Mutating a minibinder against a CbtA family toxin

The target is a TA system toxin of the CbtA family, from Enterobacteriaceae.

Target sequence: MKNDPVNPVPSGPASVDETDAWQRLLSCLLEQHFGLKLADTPFTDREVIREYIEAGIPLTDAVNFMVDRLGLVRISGTPYHWQEQTSYISAMDILEAMRAMDM

Starting binder: DEEKEEKVEELKFSLKNSFYYKQNEIARILANDPDKEEVAEEPLIEFFETSEEILDEKAKKYNADELVILFIIMRRALFEFVREIILSN

In silico complex, binder last:
């Protein structure tokens, strides 16, 4: 019954394009929810981003480490009525950032 | 050109199928756990609808390589969302 859909999984070092996409999403998430410029974080350095990707660290974790370290508080509350109010970034926030992102 | 547009359209269809299979798998799991289904149903519907909208929108602008990168990040986000909504105590 199961189809074998295309499920591309990158192998080896992260590509430049993947690093760029991560960086743009990080910038969008930090700016939109916390008013924090990418330039004021270690993620300005693409090598730092590449290390996170190669370590398998999820994008949510990368942002939420910053939330914990810096005591970040959301500019606005979480957007969906079913969400618990929190400063932590959820996977839904990543989807909305993808909508805004332009490669 | 037409060959590039055809590749992206085929890829988009394949990626949406991949998510349909995952969505159905999650629905079958939740059907056996009504308490989790009650709290998870609306968030999961929102996630999958949003994902489909994003794929449709971005396939109009992105080439195949860019769409693959987007999907890789989106798939990782799905795994995190399932943990947040279903697998947490």
């Amino acid at each position: 019954m199961k189809n074998d859909p295309v499920n591309p999984v990158p192998s080896g070092p992260a590509s430049v394009d993947e690093t760029d996409a991560w960086q743009r999403l990080l910038s969008c998430l930090l700016e939109q929810h916390f008013g924090l410029k990418l330039a004021d974080t270690p993620f300005t350095d693409r090598e730092v981003i590449r290390e996170y990707i190669e370590a398998g660290i999820p994008l949510t974790d990368a942002v939420n480490f910053m939330v914990d370290r810096l005591g970040l508080v959301r500019i606005s509350g979480t957007p969906y009525h079913w969400q618990e109010q929190t400063s932590y970034i959820s996977a839904m926030d990543i989807l909305e950032a993808m909508r805004a992102m332009d490669m | 050109d037409e060959e590039k547009e055809e590749k992206v359209e085929e890829l988009k269809f394949s990626l949406k199928n991949s998510f349909y299979y995952k969505q159905n798998e999650i629905a079958r799991i939740l059907a056996n756990d009504p308490d989790k289904e009650e709290v998870a149903e609306e968030p999961l519907i929102e996630f999958f609808e949003t994902s489909e909208e994003i794929l449709d929108e971005k396939a109009k602008k992105y080439n195949a390589d860019e769409l693959v990168i987007l999907f890789i990040i989106m798939r990782r986000a799905l795994f995190e969302f399932v943990r947040e909504i279903i697998l947490s105590n």

Every structure and effect on binding below is a computed prediction, not a measurement.

1. In the starting binder, loop residue Tyr62 hydrogen-bonds to the target's Met101 backbone and touches Met103, while Leu70 in helix 3 meets target Met98. What does Tyr62His+Leu70Thr do?

Result: The modelled interaction gets weaker, leaving the start as the incumbent. Thr70 still reaches Met98, but His62 has no steady partner, and polar links to target Arg99 disappear. The smaller side chains may loosen this region.

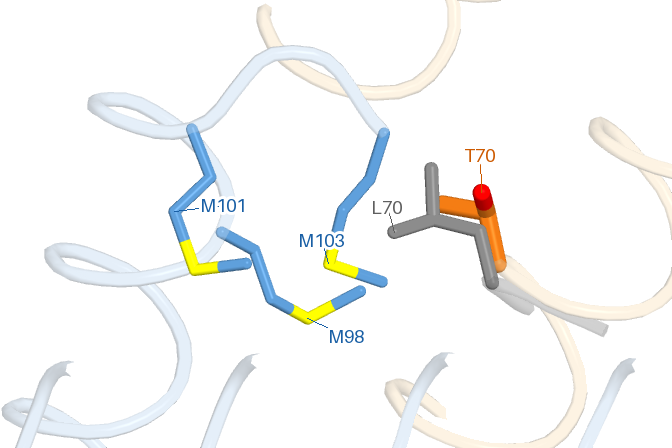
Leu70Thr beside target Met98, Met101 and Met103, with the old side chain gray, the new one orange and target residues blue. Throughout, dashed lines are the polar contacts of just the one model drawn; some don't hold up in repeat predictions, and the text doesn't count them.

2. Ser14 in helix 1 has no steady target contact, and Thr50 in helix 2 rests on target Leu95. How does Ser14Glu+Thr50Leu fare?

Result: This variant is expected to enhance affinity and becomes the incumbent. Leu50 touches target Leu95 and Glu96. Leucine plausibly covers the nonpolar Leu95 better than threonine, though Glu14 may contribute.

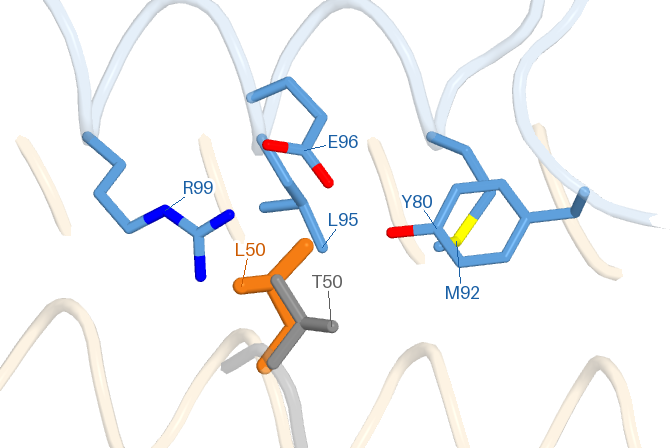
Thr50Leu near target Met92, Leu95 and Glu96.

3. In helix 2, Phe47 contacts target Ala91, Met92 and Leu95, and Ile54 contacts target Leu95, Met98 and Arg99. What follows from Phe47Tyr+Ile54Asp?

Result: The calculation strongly disfavors it and finds no reliable binding arrangement. Burying a hydroxyl and a charge against mostly nonpolar residues is probably costly.

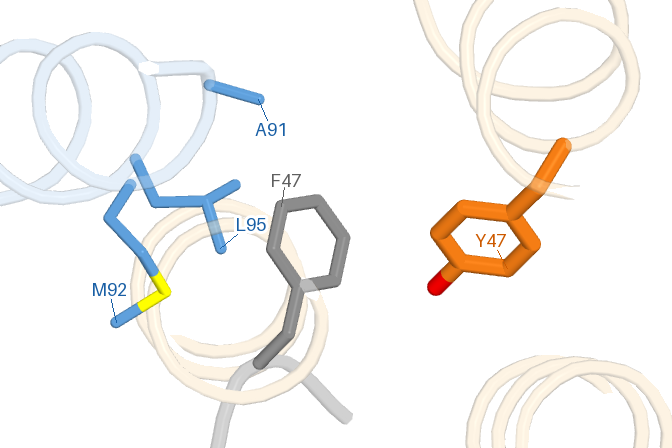
Phe47Tyr overlaid on the incumbent's pose, by target Ala91, Met92 and Leu95.

4. Also in helix 2, Pro43 lies against target Trp82, and Ser51 grazes target Leu95. What about Pro43Gln+Ser51Gly?

Result: Predicted binding is much weaker, and the binder's placement becomes uncertain. Glutamine may fit the tryptophan ring poorly, and glycine may destabilize the helix.

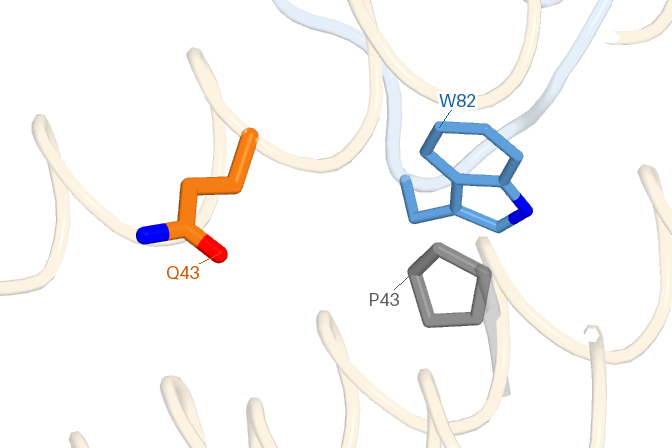
Pro43Gln overlaid on the incumbent's pose, by target Trp82.

5. Lys58 in helix 2 hydrogen-bonds to the target backbone at Met98, Arg99 and Met101, while Arg76 in helix 3 brushes target Ile53. How does Lys58Tyr+Arg76Thr compare?

Result: It is predicted to be highly deleterious, with no dependable complex. A bulky ring may not fit where lysine does, but either mutation could be responsible.

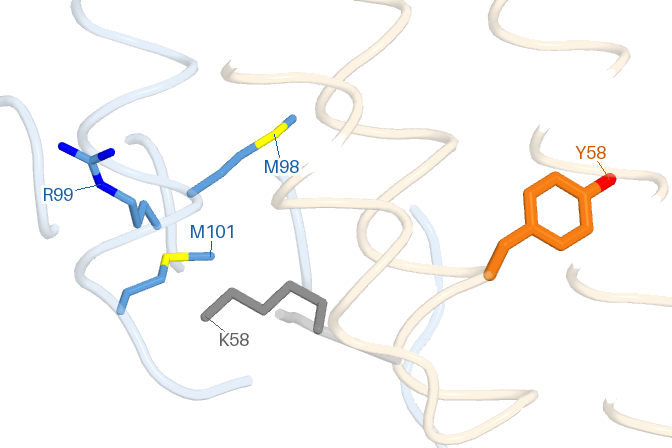
Lys58Tyr overlaid on the incumbent's pose, by target Met98, Arg99 and Met101.

6. Glu46 in helix 2 touches target Tyr80 and hydrogen-bonds to Trp82, while Phe47 covers target Ala91, Met92 and Leu95. What does Glu46Lys+Phe47Ile change?

Result: The pair is expected to reduce affinity. Both positions keep their neighbors and Lys46 adds target Met92, but the hydrogen bond goes. That loss, or isoleucine's smaller surface, could explain the decline.

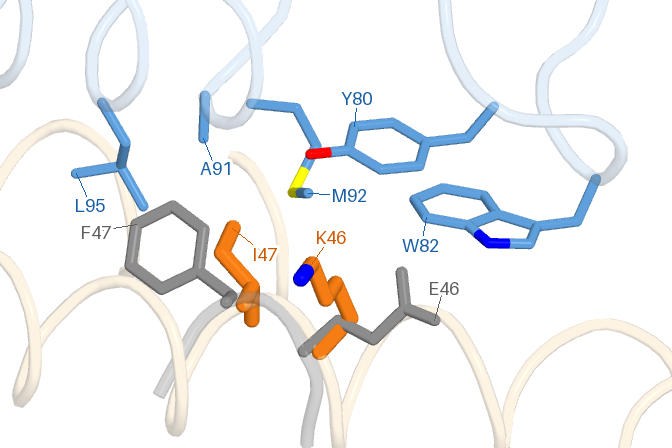
Glu46Lys+Phe47Ile among target Tyr80, Trp82, Ala91, Met92 and Leu95.

7. In helix 3, Ala77 lightly contacts target Ala91 and Ile94, while Glu84 touches target Ser90 and hydrogen-bonds to the Ala91 backbone. What happens with Ala77Met+Glu84Phe?

Result: The modelled interaction gets far weaker, and its geometry is unreliable. Methionine may crowd a tight space, and phenylalanine's side chain cannot supply the hydrogen bond.

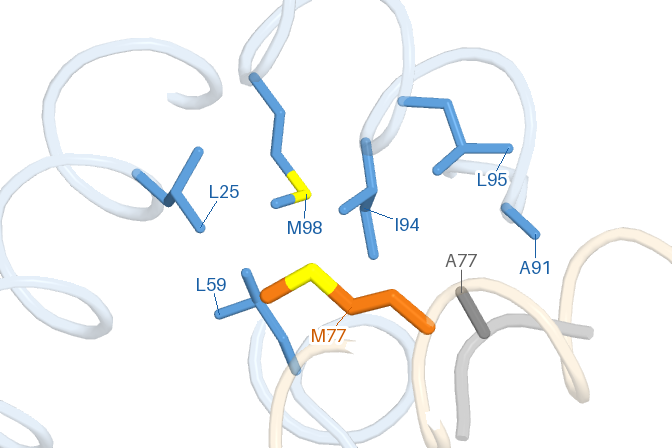
Ala77Met among target Leu25, Ala91, Ile94 and Leu95.

8. Lys58 hydrogen-bonds to the target backbone around Arg99, and Tyr62 now does so at Met103. What is the effect of Lys58Val+Tyr62Leu?

Result: A large drop in affinity is predicted, with no settled pose. Neither replacement has a hydrogen-bonding side chain, so this edge may lose both tethers together.

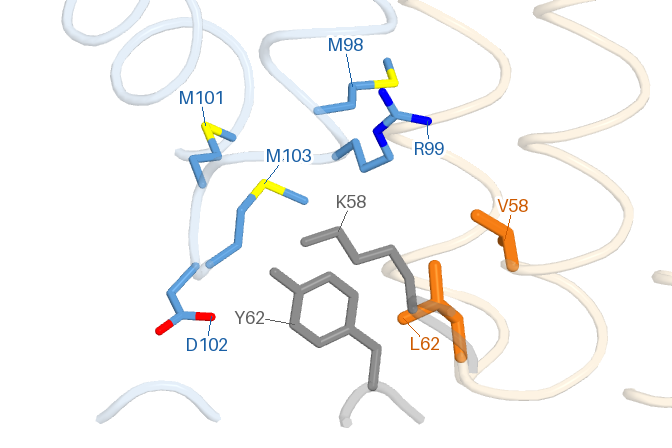
Lys58Val+Tyr62Leu overlaid on the incumbent's pose, by target Arg99, Met101 and Met103.

9. Along helix 3, Leu70 now touches target Met103, and Glu80 sits against target Pro58. How does Leu70Val+Glu80Lys perform?

Result: It is heavily disfavored by the calculation, which cannot place it with confidence. Valine's shorter reach or the charge reversal could be the cause.

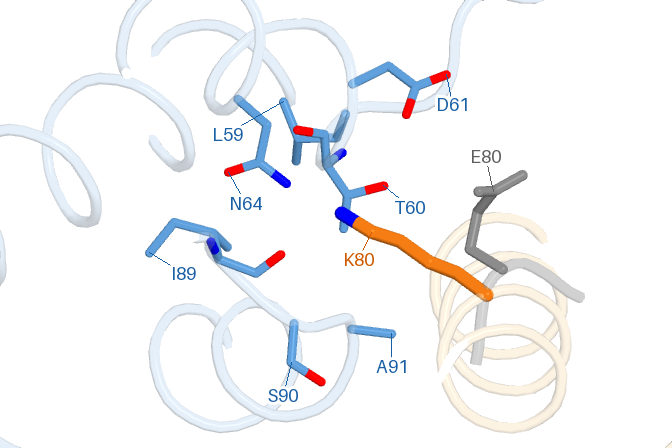
Glu80Lys overlaid on the incumbent's pose, by target Thr60, Asp61 and Ser90.

10. Lys61 in helix 2 forms a salt bridge with target Asp102, and Ile73 in helix 3 nestles among target Ala21, Trp22, Leu25 and Met98. What comes of Lys61Arg+Ile73Thr?

Result: Expected affinity falls sharply. Arg61 preserves the bridge, whereas Thr73 retains only Met98. Lost hydrophobic packing seems the likelier cause, and new hydrogen bonds from binder Glu80 to target Thr60 do not compensate.

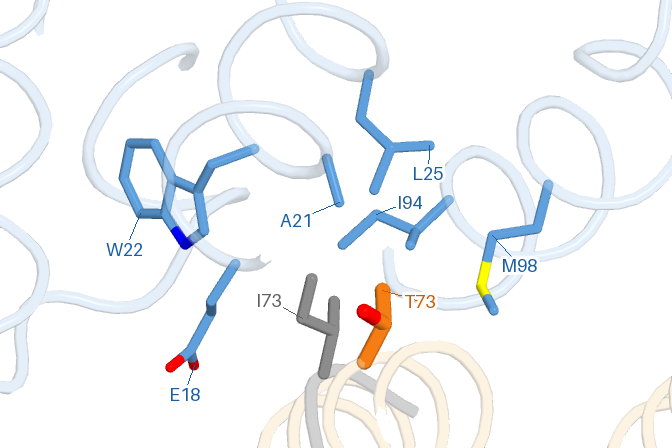
Ile73Thr among target Ala21, Trp22, Leu25 and Met98.

11. Pro43 meets target Trp82, and Ile54 meets target Leu95, Met98 and Arg99. What does Pro43Ala+Ile54Lys do?

Result: This variant is predicted to be very deleterious and has no trustworthy pose. Lysine would bring positive charge beside nonpolar residues and Arg99, though losing proline may also matter.

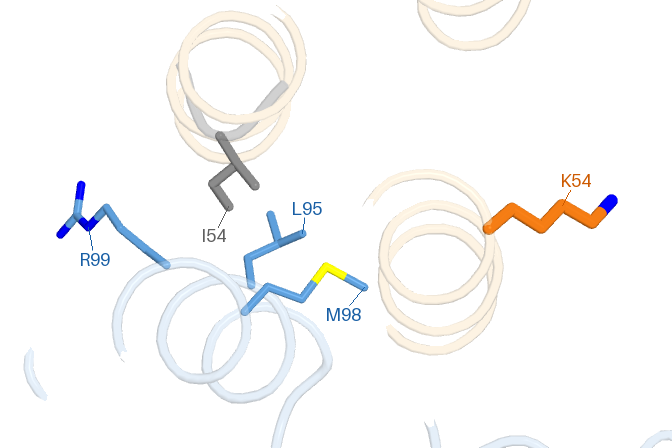
Ile54Lys overlaid on the incumbent's pose, by target Leu95, Met98 and Arg99.

12. In helix 3, Glu66 skims target Val16, and Phe81 lies against target Trp82, Ala91 and Met92. How does Glu66Met+Phe81His fare?

Result: The modelled interaction gets stronger, making this the incumbent. Met66 contacts target Asp17, His81 keeps phenylalanine's partners, and Tyr62 trades target Met103 for Arg24 and Asp102. Removing a negative charge near Asp17 may help while histidine preserves a flat ring, but their contributions are not separated.

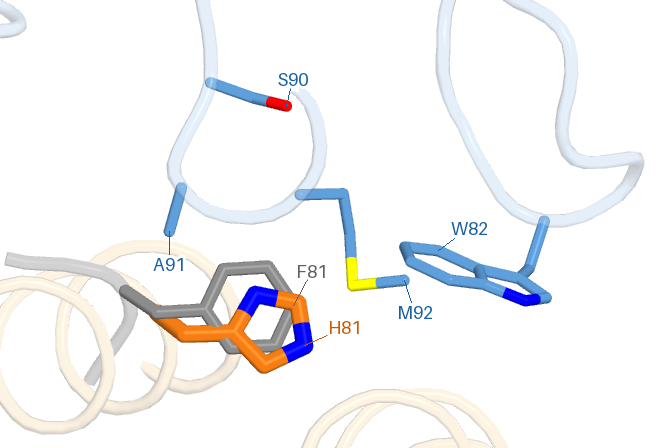
Phe81His beside target Trp82, Ala91 and Met92.

13. Lys58 hydrogen-bonds to the target backbone at Met98 and Arg99, and Ile69 in helix 3 touches target Asp17 and Glu18. What about Lys58Glu+Ile69Trp?

Result: The pair is expected to reduce affinity greatly, and no clear pose emerges. Tryptophan may be too large, and glutamate may repel backbone carbonyl oxygens.

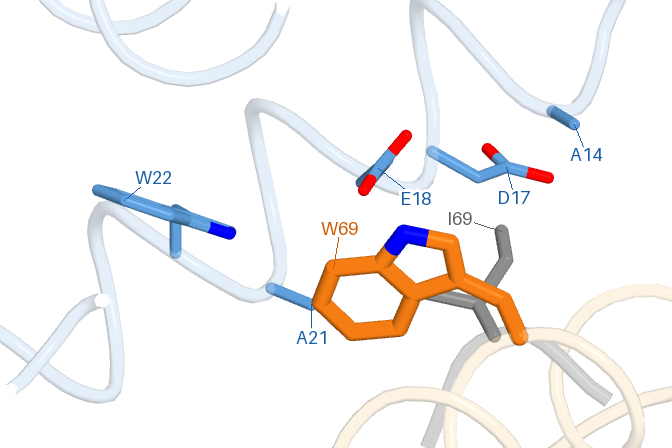
Ile69Trp overlaid on the incumbent's pose, by target Asp17, Glu18 and Trp22.

14. Lys58 has those same backbone bonds, while Ile72 in helix 3 has no steady target partner. What follows from Lys58Ser+Ile72Lys?

Result: The change is predicted to be roughly neutral, and the incumbent stays. Neither new residue contacts the target consistently, suggesting that Lys58's bonds are dispensable here.

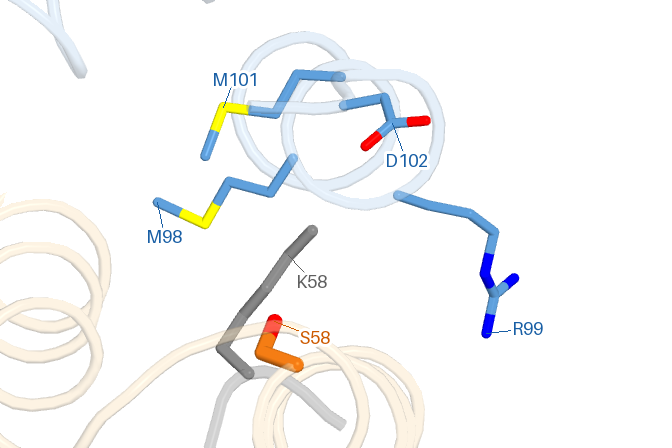
Lys58Ser near target Met98, Arg99 and Met101.

15. Phe47 covers target Ala91, Met92 and Leu95, and Leu70 now meets target Met98 and Met101. How does Phe47Ala+Leu70Thr compare?

Result: Modelled binding weakens drastically, leaving the pose in doubt. Trimming both side chains probably removes nonpolar packing from both contacting helices.

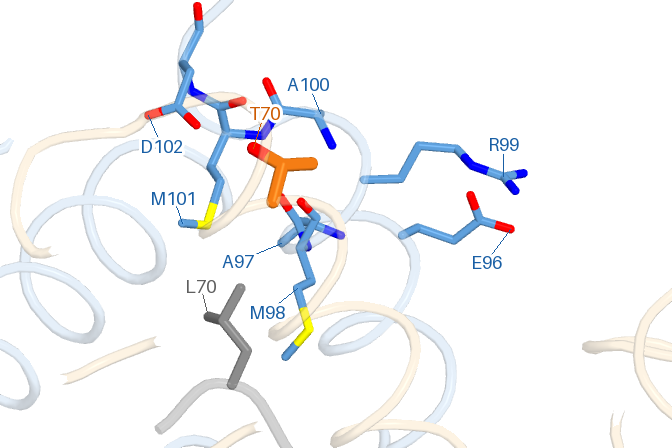
Leu70Thr overlaid on the incumbent's pose, by target Met98 and Met101.

16. Asp35 in helix 2 makes no steady target contact, while Phe47 rests on target Ala91, Met92 and Leu95. What does Asp35Glu+Phe47Ala do?

Result: It is strongly disfavored by the calculation. Glu35 also lacks a partner, and Ala47 only grazes Met92 and Leu95. Since Asp35Glu is conservative, the missing ring is the likelier explanation.

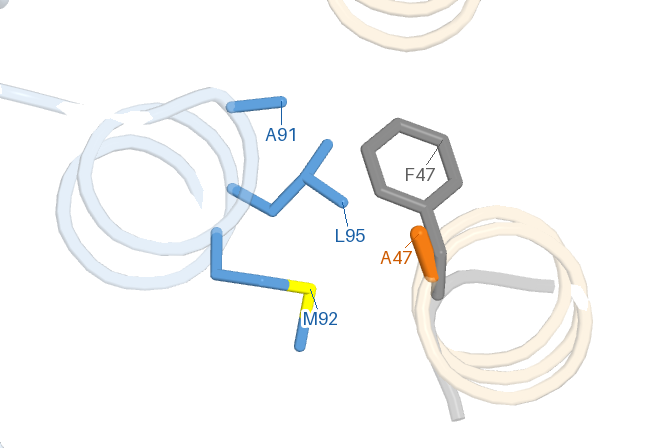
Phe47Ala beside target Ala91, Met92 and Leu95.

17. Pro43 touches target Trp82, and Lys58 bonds to the target backbone at Met98 and Arg99. What happens with Pro43Gln+Lys58Ser?

Result: Predicted affinity drops steeply, with no reliable placement. Lys58Ser is tolerated in variant 14, so suspicion falls on Pro43Gln, perhaps through lost ring packing or altered helix shape.

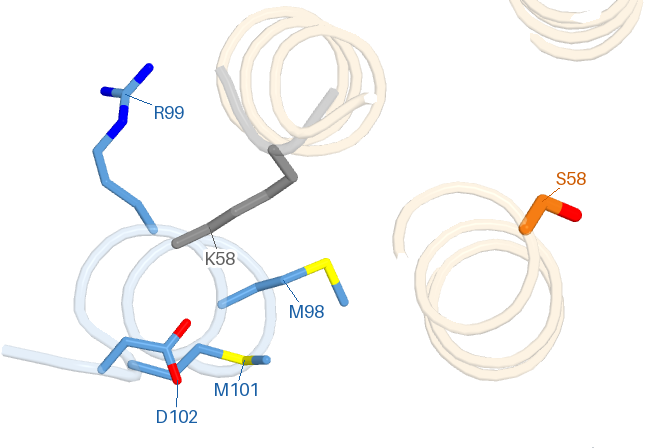
Lys58Ser overlaid on the incumbent's pose, by target Met98, Arg99 and Met101.

The best design is variant 12, carrying Ser14Glu+Thr50Leu+Glu66Met+Phe81His. Its interface is confidently modelled, and its predicted interaction is far stronger than the starting binder's.

Final binder: DEEKEEKVEELKFELKNSFYYKQNEIARILANDPDKEEVAEEPLIEFFELSEEILDEKAKKYNADMLVILFIIMRRALFEHVREIILSN

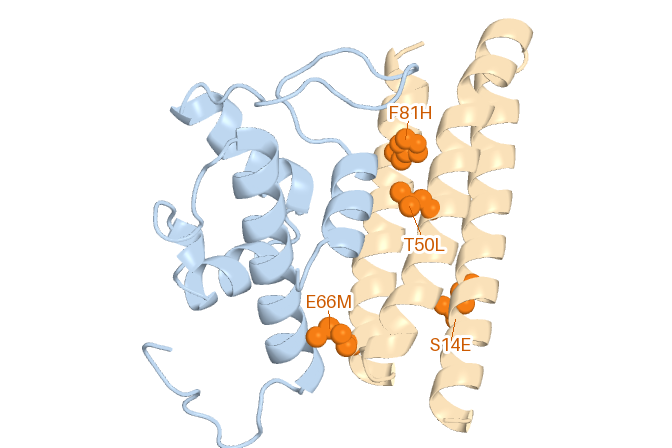
The final complex, with the target pale blue, the binder pale orange and side chains that differ from the start as orange spheres.

Because mutations come in pairs, single-position preferences are inferences. The predictions favor two binder helices presenting nonpolar side chains to target Ala91, Met92, Leu95 and Met98: phenylalanine at 47, leucine at 50 and 70, and isoleucine at 54 and 73. Around target Trp82, they favor binder Pro43, a hydrogen-bonding Glu46 and a flat ring at 81. At the edges, the best model places uncharged Met66 beside target Asp17 and keeps salt bridges from binder Glu53 and Glu57 to target Arg99, and from binder Lys61 to target Asp102.

The predictions argue against charge at binder position 54, smaller residues at 47, 70 or 73, replacing Pro43 and, more tentatively, added bulk at 69 or 77. Position 58 appears to tolerate serine, but variants with tyrosine, valine or glutamate there are disfavored.